# Swaps in a minibinder against a papain-type peptidase domain

The target is a Peptidase C1A papain C-terminal domain-containing protein from Escallonia.

Target sequence: MSLRLLPYLLSGIKGILKVKIQRIQSLKDASEDEILQAIRKQPLGGATQLCWEFKKFSGNGVFEGANYKVKEKHTFLVVGYGIENGIKYYKIQNSWGTAWGEGGYAKIRRDLVTNISFPVL

Starting binder, the first reference: MSEAEERLERELNRMIVLALHLLEENPDIKRVDIIVSKDGKKVRLSYWDEKGGGIELPQFPAEAPKPGDDVIIVTYDKEDGELELEFEN

Folding the sequences together gives this model.
């Protein structure tokens, strides 16, 4: 776990705590297994192409993308993974409210997620 | 350790990861404020450019904190490279 804030929260410390960010660790060259292990240790950042189908995703099943090429990417949290009907996915947490996806979450096919990284403290 | 404290740590870590990822992907964003209620149920991110102008707030699958809620405030300014966590009440 890169961030261990609970001891500070439990200690009753008042005031300001400063934490230096050592680096942002990219997982662009990581194997799928290394990415899955990282998800177990901390949330990750990730992105996908921002397309109309993603914006309108109703949340049932695994989002499998569109045929449409879009340059813009949208950032979200990667918080889980799984397999559904033979489709390997990441579970993501979005920032578009609870009406998007499945209560604000979605399952997205793993190869659609890019820019996977996490901060190192 | 209570369920609320575990939730708070989880939500703070998630918001910190998202905020730093957004800063990495968006050169116009210079600062982000993260606000999480102490029970971990409410969260808000606010983004700022160099001129202090706000950038569209995200909407999470959680309620935003209200004025008067007991919160933890985390600030990150790209120039400083440091998270600053303010513990109040």
């Amino acid at each position: 776990m890169s961030l261990r804030l609970l001891p500070y929260l439990l200690s009753g410390i008042k005031g300001i705590l400063k934490v230096k960010i050592q680096r942002i660790q990219s997982l662009k060259d990581a194997s799928e297994d290394e990415i899955l292990q990282a998800i177990r240790k901390q949330p990750l950042g990730g992105a996908t192409q921002l397309c109309w189908e993603f914006k309108k995703f109703s949340g049932n099943g695994v989002f499998e993308g569109a045929n449409y090429k879009v340059k813009e990417k949208h950032t979200f949290l990667v918080v889980g993974y799984g397999i559904e009907n033979g489709i390997k996915y990441y579970k993501i947490q979005n920032s578009w409210g609870t009406a998007w996806g499945e209560g604000g979450y979605a399952k997205i096919r793993r190869d659609l997620v890019t820019n996977i990284s996490f901060p190192v403290l | 350790m209570s369920e609320a404290e575990e939730r708070l740590e989880r939500e703070l870590n998630r918001m910190i990861v998202l905020a730093l990822h957004l800063l990495e992907e968006n050169p116009d964003i210079k600062r982000v404020d993260i606000i999480v209620s102490k029970d971990g149920k409410k969260v808000r991110l606010s983004y700022w450019d160099e001129k202090g102008g706000g950038i569209e707030l995200p909407q999470f699958p959680a309620e935003a904190p209200k004025p008067g809620d007991d919160v933890i405030i985390v600030t990150y300014d790209k120039e400083d490279g440091e998270l600053e966590l303010e513990f109040e009440n």

Nothing here was measured in a lab: the structures are computed, and each effect is called from a structure prediction model's own score for the interface.

## His21→Tyr / Asp80→Ser / Glu86→Phe

Problem: His21 lies on the binder's first helix, Asp80 in a loop and Glu86 on its last strand. Sort His21→Tyr/Asp80→Ser/Glu86→Phe into one of three bins: stronger binder, weaker binder, or no change.

Solution: Predicted weaker binder. The reference stays as it was. His21 packs on target Gly45, Gly46 and Thr75 and hydrogen-bonds to the backbone of Asn115. Tyr21 drops Gly46 and bonds to Ser117 instead. Ser80 keeps the backbone bond to target Lys20, and Phe86 gains packing on Ile16. Tyrosine's extra bulk may be what costs position 21 its old contacts.

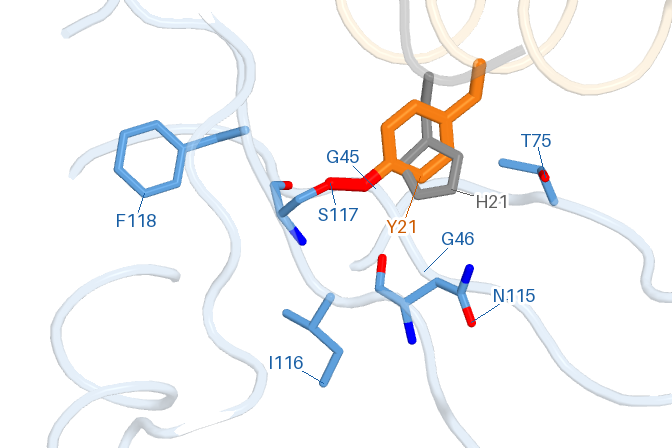
His21→Tyr in close-up, old side chain gray, new one orange, and target residues including Gly45, Thr75, Asn115 and Ser117 in blue. Only one of the repeated predictions is pictured each time, with dashes for its possible hydrogen bonds; the text follows the consensus of the predictions, so the two can differ.

## Leu8→Trp / Val17→Trp / Leu83→Trp

Problem: Leu8 and Val17 are on the first helix, Leu83 on the last strand. What is Leu8→Trp/Val17→Trp/Leu83→Trp likely to do to binding?

Solution: Likely diminish it, by a large margin. The reference is kept. In it, Leu8 packs on target Leu9, Val17 on Pro43, Leu44, Leu77 and Pro119, and Leu83 on Ile21 while pairing its backbone with Val19. The mutant's modelled placement is too uncertain to read new contacts from. Three large indoles probably crowd surfaces that smaller side chains fit.

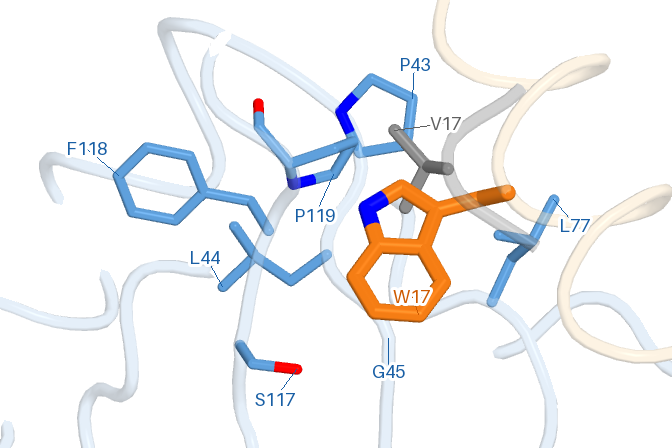
Val17→Trp in close-up, with target residues including Pro43, Leu44, Leu77 and Pro119.

## Gln59→Lys / Phe60→Ile

Problem: These neighbors share a binder loop. Estimate whether Gln59→Lys/Phe60→Ile improves, impairs, or maintains binding.

Solution: Likely impairs. The reference does not change. Gln59 packs on target Trp96 and shares backbone hydrogen bonds with Ser95, Trp96 and Gly97; Phe60 packs on Ser95. Neither Lys59 nor Ile60 holds a lasting contact, and on the helix Arg14 loses its bond to target Gln93. The loop seems to have come away from the target, though which swap is responsible is unresolved.

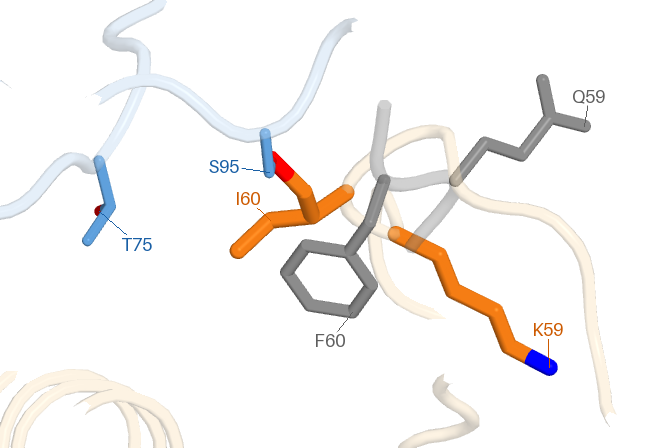
Gln59→Lys and Phe60→Ile, with the old binder laid onto the new pose and target Thr75 and Ser95 drawn.

## Glu84→Gln / Glu86→Ser

Problem: Both glutamates are on the last strand, and both swaps remove a negative charge. Sort Glu84→Gln/Glu86→Ser into one of three bins: stronger binder, weaker binder, or no change.

Solution: Predicted no change. The reference stands. Glu84 packs on target Ile16 and Lys18 and forms a salt bridge with Lys18. Gln84, being neutral, keeps the packing but not the salt bridge. Position 86 only grazes the target before and after. The salt bridge may therefore add little here, unless Ser86 makes up for its loss.

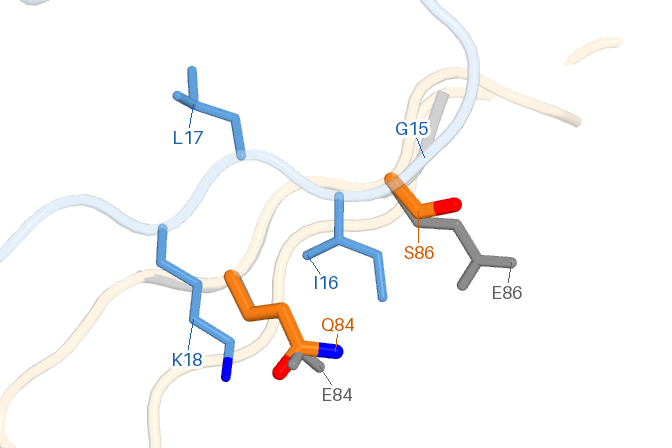
Glu84→Gln and Glu86→Ser in close-up, with target Gly15, Ile16, Leu17 and Lys18.

## Glu5→Tyr / Val17→Met / Phe60→Met

Problem: Two swaps fall on the first helix and one in the loop. What is Glu5→Tyr/Val17→Met/Phe60→Met likely to do to binding?

Solution: Likely diminish it. The reference is retained. Tyr5 now packs on target Leu9 and Leu10, where Glu5 made only slight contact. Met17 keeps all of Val17's partners and adds Met1 and Phe118. Met60 trades Ser95 for Trp96. Elsewhere, binder Arg14 loses its packing on target Pro43, and Leu22 its packing on Thr75. These contacts do not clearly explain the result.

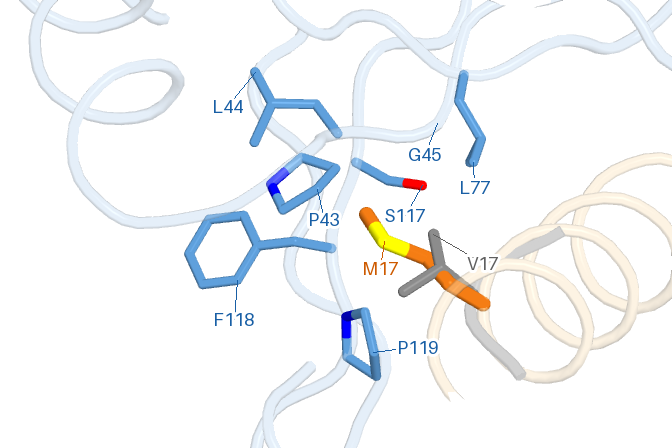
Val17→Met in close-up, with target residues including Pro43, Leu44, Leu77, Phe118 and Pro119.

## Glu9→Asp / Phe60→Ala

Problem: Glu9 is on the first helix, Phe60 in the loop; both side chains get shorter. Estimate whether Glu9→Asp/Phe60→Ala improves, impairs, or maintains binding.

Solution: Likely impairs. The reference remains in place. Glu9 hydrogen-bonds to the backbone of target Leu5 and Leu6; Asp9 keeps only the Leu6 bond, along with its packing there. Phe60 packs on target Ser95, which Ala60 just grazes. Both swaps shorten the binder's reach, a plausible cost that cannot be divided between them.

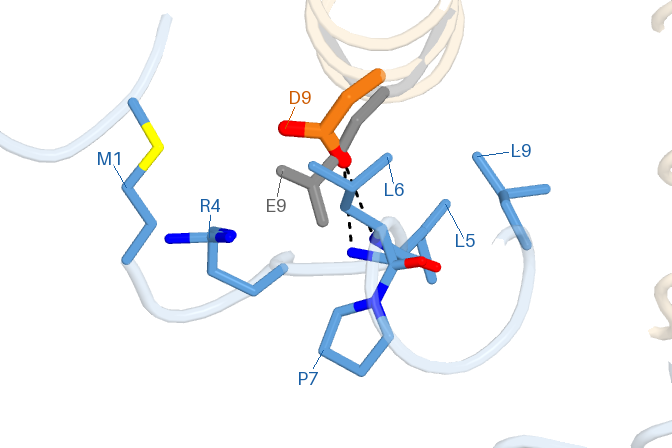
Glu9→Asp in close-up, with target residues including Arg4, Leu5, Leu6 and Leu9.

## Pro58→His / Phe87→Met

Problem: Pro58 is in the loop, Phe87 near the end of the last strand. Sort Pro58→His/Phe87→Met into one of three bins: stronger binder, weaker binder, or no change.

Solution: Predicted no change. The reference holds. His58 gains a hydrogen bond to target Ser95, which Pro58 scarcely reaches. Phe87 packs on target Leu9 and Leu17 and pairs its backbone with Gly15; Met87 loses all of this, coming only marginally near Ile13 and Gly15. The polar gain at 58 may offset the loss at 87.

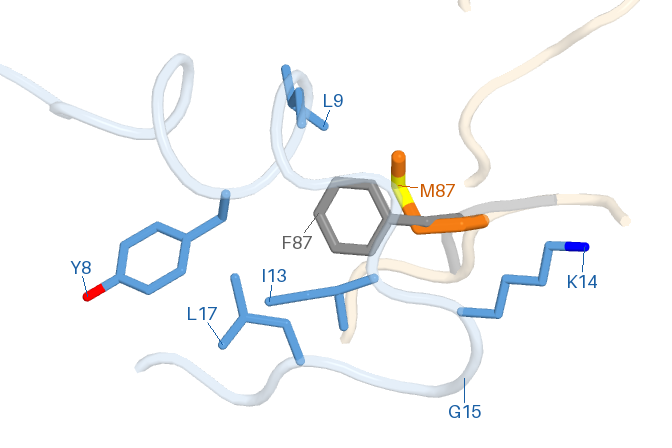
Phe87→Met in close-up, with target residues including Leu9, Ile13, Gly15 and Leu17.

## Glu24→Ser / Phe87→Tyr

Problem: Glu24 is late in the first helix; Phe87 is on the last strand. What is Glu24→Ser/Phe87→Tyr likely to do to binding?

Solution: Likely enhance it. The mutant becomes the reference, carrying Ser24 and Tyr87. Ser24 packs on target Ile24, where Glu24 hardly made contact. Tyr87 keeps packing on target Leu9 but gives up Leu17 and the backbone bond with Gly15. Removing a charge beside a greasy isoleucine is a reasonable explanation, though the two swaps were not separated.

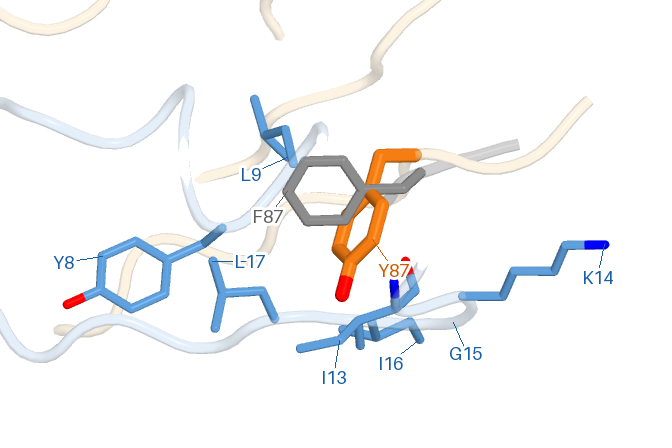
Phe87→Tyr in close-up, with target residues including Tyr8, Leu9, Gly15 and Leu17.

## Glu82→Gln / Glu84→Gln / Leu85→Met

Problem: All three positions are on the last strand. Estimate whether Glu82→Gln/Glu84→Gln/Leu85→Met improves, impairs, or maintains binding.

Solution: Likely impairs. The reference keeps Ser24 and Tyr87 and is otherwise unchanged. Gln82 still packs on target Lys20 but no longer on Lys18. Gln84 again loses the salt bridge with Lys18 while keeping its packing. Met85 holds target Leu5 and Leu17, adds Leu9 and keeps its backbone pairing. The contacts do not show which swap does the damage.

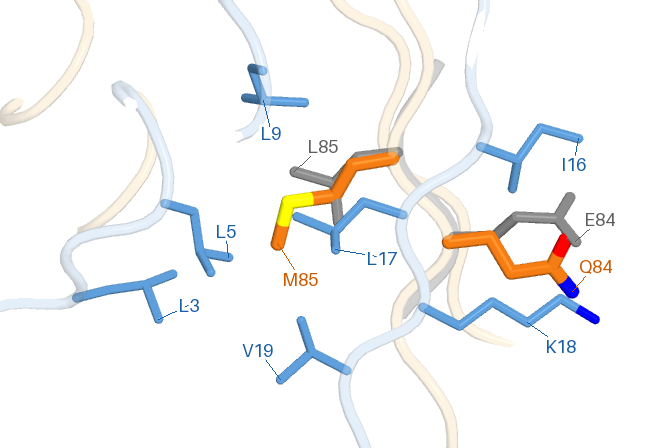
Leu85→Met and Glu84→Gln in close-up, with target residues including Leu5, Leu9, Leu17 and Lys18.

## His21→Phe / Glu25→Arg / Leu83→Arg

Problem: His21 and Glu25 are on the first helix, Leu83 on the last strand. Sort His21→Phe/Glu25→Arg/Leu83→Arg into one of three bins: stronger binder, weaker binder, or no change.

Solution: Predicted much weaker binder. The reference survives. There, His21 hydrogen-bonds to target Ser117 and to the backbone of Gly46 and Asn115, Glu25 hydrogen-bonds to Asn115, and Leu83 packs on Ile21. The mutant's modelled pose is too unsure to show what replaces them. Phenylalanine cannot make histidine's side-chain hydrogen bonds, and a charged arginine is a poor stand-in for leucine beside isoleucine.

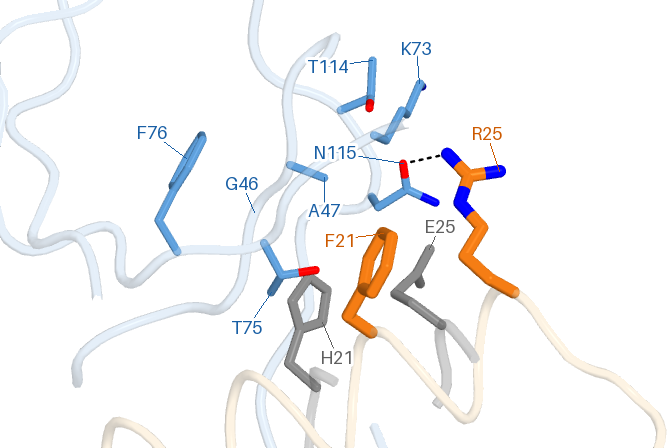
His21→Phe and Glu25→Arg in close-up, with target residues including Gly46, Thr75 and Asn115.

## Glu82→Ile / Glu86→Arg / Tyr87→Phe

Problem: Three last-strand positions change, and 87 returns to its original residue. What is Glu82→Ile/Glu86→Arg/Tyr87→Phe likely to do to binding?

Solution: Likely enhance it. The new reference carries Ile82, Arg86 and Phe87 alongside Ser24. Ile82 packs on target Lys18 and Lys20, as Glu82 did. Arg86 now packs on Ile16, and Phe87 packs on Tyr8 and Leu9 and regains the backbone bond with Gly15. Ile82 may suit the carbon chains of the lysines, but the credit is shared.

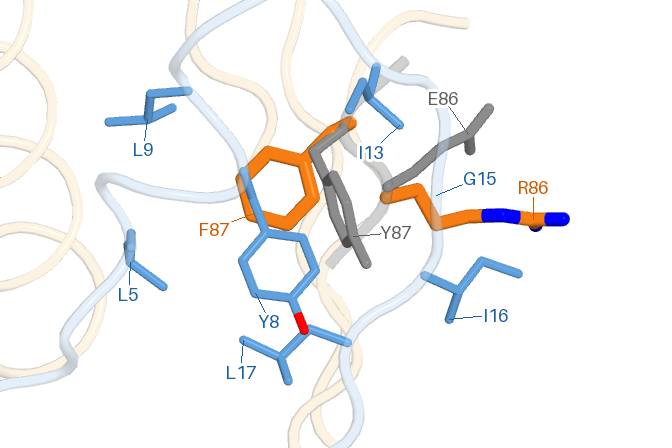
Tyr87→Phe and Glu86→Arg in close-up, with target residues including Tyr8, Leu9, Gly15 and Ile16.

## Leu83→Tyr / Arg86→Ala

Problem: Both positions are on the last strand. Estimate whether Leu83→Tyr/Arg86→Ala improves, impairs, or maintains binding.

Solution: Likely impairs, and severely. The reference is unaltered. Tyr83 keeps its backbone pairing with target Val19 and its packing on Ile21, but loses packing on Val19. Ala86 is too short to hold Arg86's packing on Ile16. Tyrosine's size may fit poorly where leucine sat, though Ala86 could contribute.

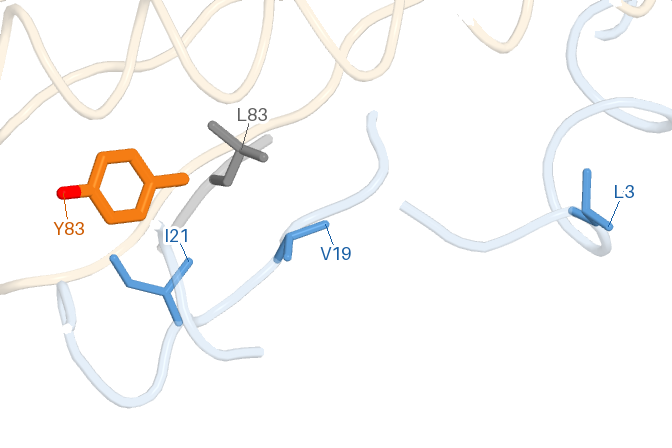
Leu83→Tyr in close-up, with target Leu3, Val19 and Ile21.

## Ile82→Asp / Glu84→Gln

Problem: On the last strand, one swap adds a negative charge and the other removes one. Sort Ile82→Asp/Glu84→Gln into one of three bins: stronger binder, weaker binder, or no change.

Solution: Predicted weaker binder. The reference carries on. Asp82 forms a salt bridge with target Lys20 but loses Ile82's packing on Lys18 and Lys20. Gln84 keeps its packing and loses its salt bridge with Lys18. One charge pair thus replaces another, so the lost greasy packing at 82 is the likelier cost.

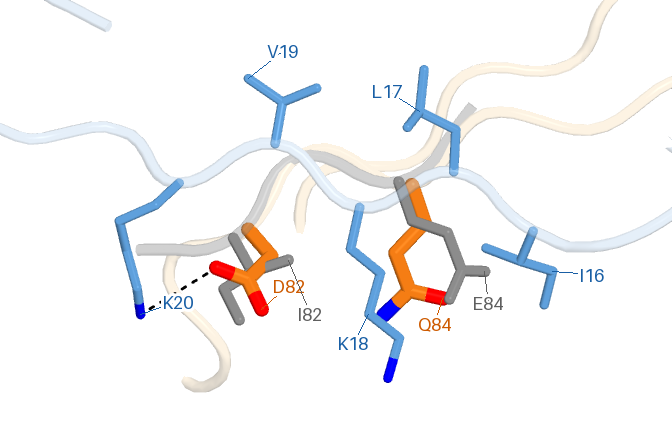
Glu84→Gln and Ile82→Asp in close-up, with target residues including Ile16, Lys18 and Lys20.

## Ile16→Val / Leu18→Trp

Problem: Both positions are in the middle of the first helix. What is Ile16→Val/Leu18→Trp likely to do to binding?

Solution: Likely diminish it. The reference is not replaced. Val16 packs on target Leu3 rather than Met1. Trp18 keeps Leu18's packing on Phe76 and Leu77 and adds Thr75 and Ser95. Nearby, binder Leu22 loses Thr75, and His21 loses its bond to the backbone of Asn115. More contact at 18 does not help here, and the contacts do not fully say why.

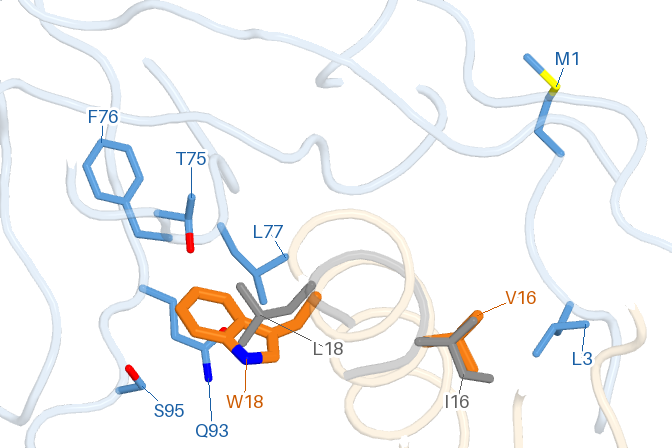
Leu18→Trp and Ile16→Val in close-up, with target residues including Met1, Leu3, Phe76, Leu77 and Ser95.

## Glu11→Tyr / Val17→Ser / Phe87→Trp

Problem: Glu11 and Val17 are on the first helix, Phe87 on the last strand. Estimate whether Glu11→Tyr/Val17→Ser/Phe87→Trp improves, impairs, or maintains binding.

Solution: Likely impairs, again severely. The reference is untouched. Ser17 loses Val17's packing on target Pro43, Leu44, Leu77 and Pro119, gaining only a hydrogen bond to the backbone of Met1. Tyr11 finds no lasting contact. Trp87 spreads over more of the target, from Tyr8 to Leu17. Small, polar Ser17 probably leaves a greasy patch uncovered, though no swap is isolated.

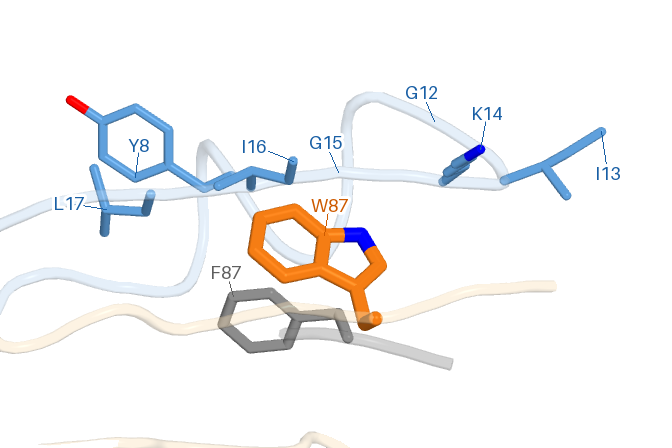
Phe87→Trp in close-up, with target residues including Tyr8, Lys14, Gly15, Ile16 and Leu17.

## Met1→His / Trp48→Tyr / Pro61→Ile

Problem: Met1 starts the chain, Trp48 is on the second strand and Pro61 is in the loop. Sort Met1→His/Trp48→Tyr/Pro61→Ile into one of three bins: stronger binder, weaker binder, or no change.

Solution: Predicted stronger binder. The reference now adds His1, Tyr48 and Ile61. His1 gives up Met1's packing on target Leu6 and Leu10. Position 48 touches nothing before or after, and 61 still only skims Ser95. Around it, though, Gln59 gains a hydrogen bond to the backbone of Thr75, and Phe60 and Ala62 gain backbone bonds with Ser95. Replacing rigid proline may let the loop settle.

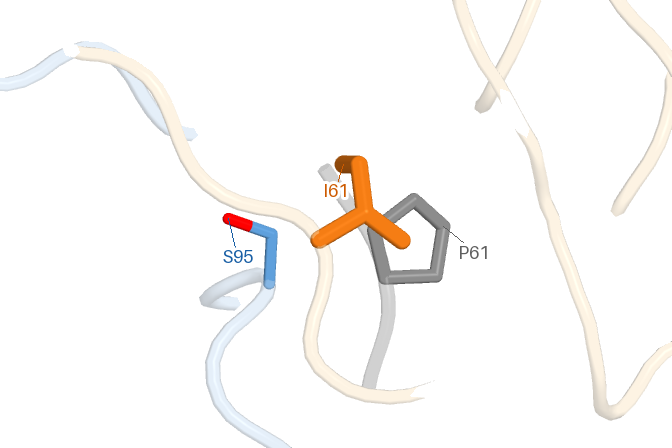
Pro61→Ile in close-up, with target Ser95.

## The final design

The last reference is the overall best, predicted to bind far better than the start. It differs by Met1→His, Glu24→Ser, Trp48→Tyr, Pro61→Ile, Glu82→Ile and Glu86→Arg.

Final binder: HSEAEERLERELNRMIVLALHLLSENPDIKRVDIIVSKDGKKVRLSYYDEKGGGIELPQFIAEAPKPGDDVIIVTYDKEDGILELRFEN

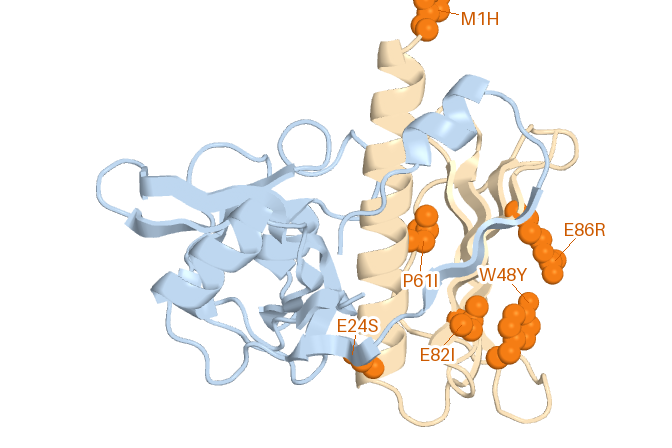
The whole final complex, target pale blue and binder pale orange, with side chains that differ from the start as orange spheres.

## What this target wants from a binder

The predictions favor a greasy helix face of modest size. Val17 covers target Pro43, Leu44, Leu77 and Pro119, and Trp, Met and Ser all fared worse there, always alongside other swaps. Leu18 and Leu83 also look best left alone: Trp, Arg and Tyr at 83 all came with large predicted losses. His21 suits its mixed site near Gly45 and Asn115 better than Tyr or Phe did.

On the last strand, Ile82 against target Lys18 and Lys20 is favored over Gln or Asp. The Glu84 salt bridge with Lys18 is less certain, since losing it was once neutral. At 87, Phe or Tyr appears in the improved designs, while Trp came with a large loss. Ser24 beside target Ile24 and Arg86 beside Ile16 look useful but were never tested alone.

In the loop, keep Gln59 and Phe60; Ile, Met and Ala at 60 all accompanied losses. Above all, avoid oversized side chains in snug greasy spots, and do not assume that more contacts mean better predicted binding.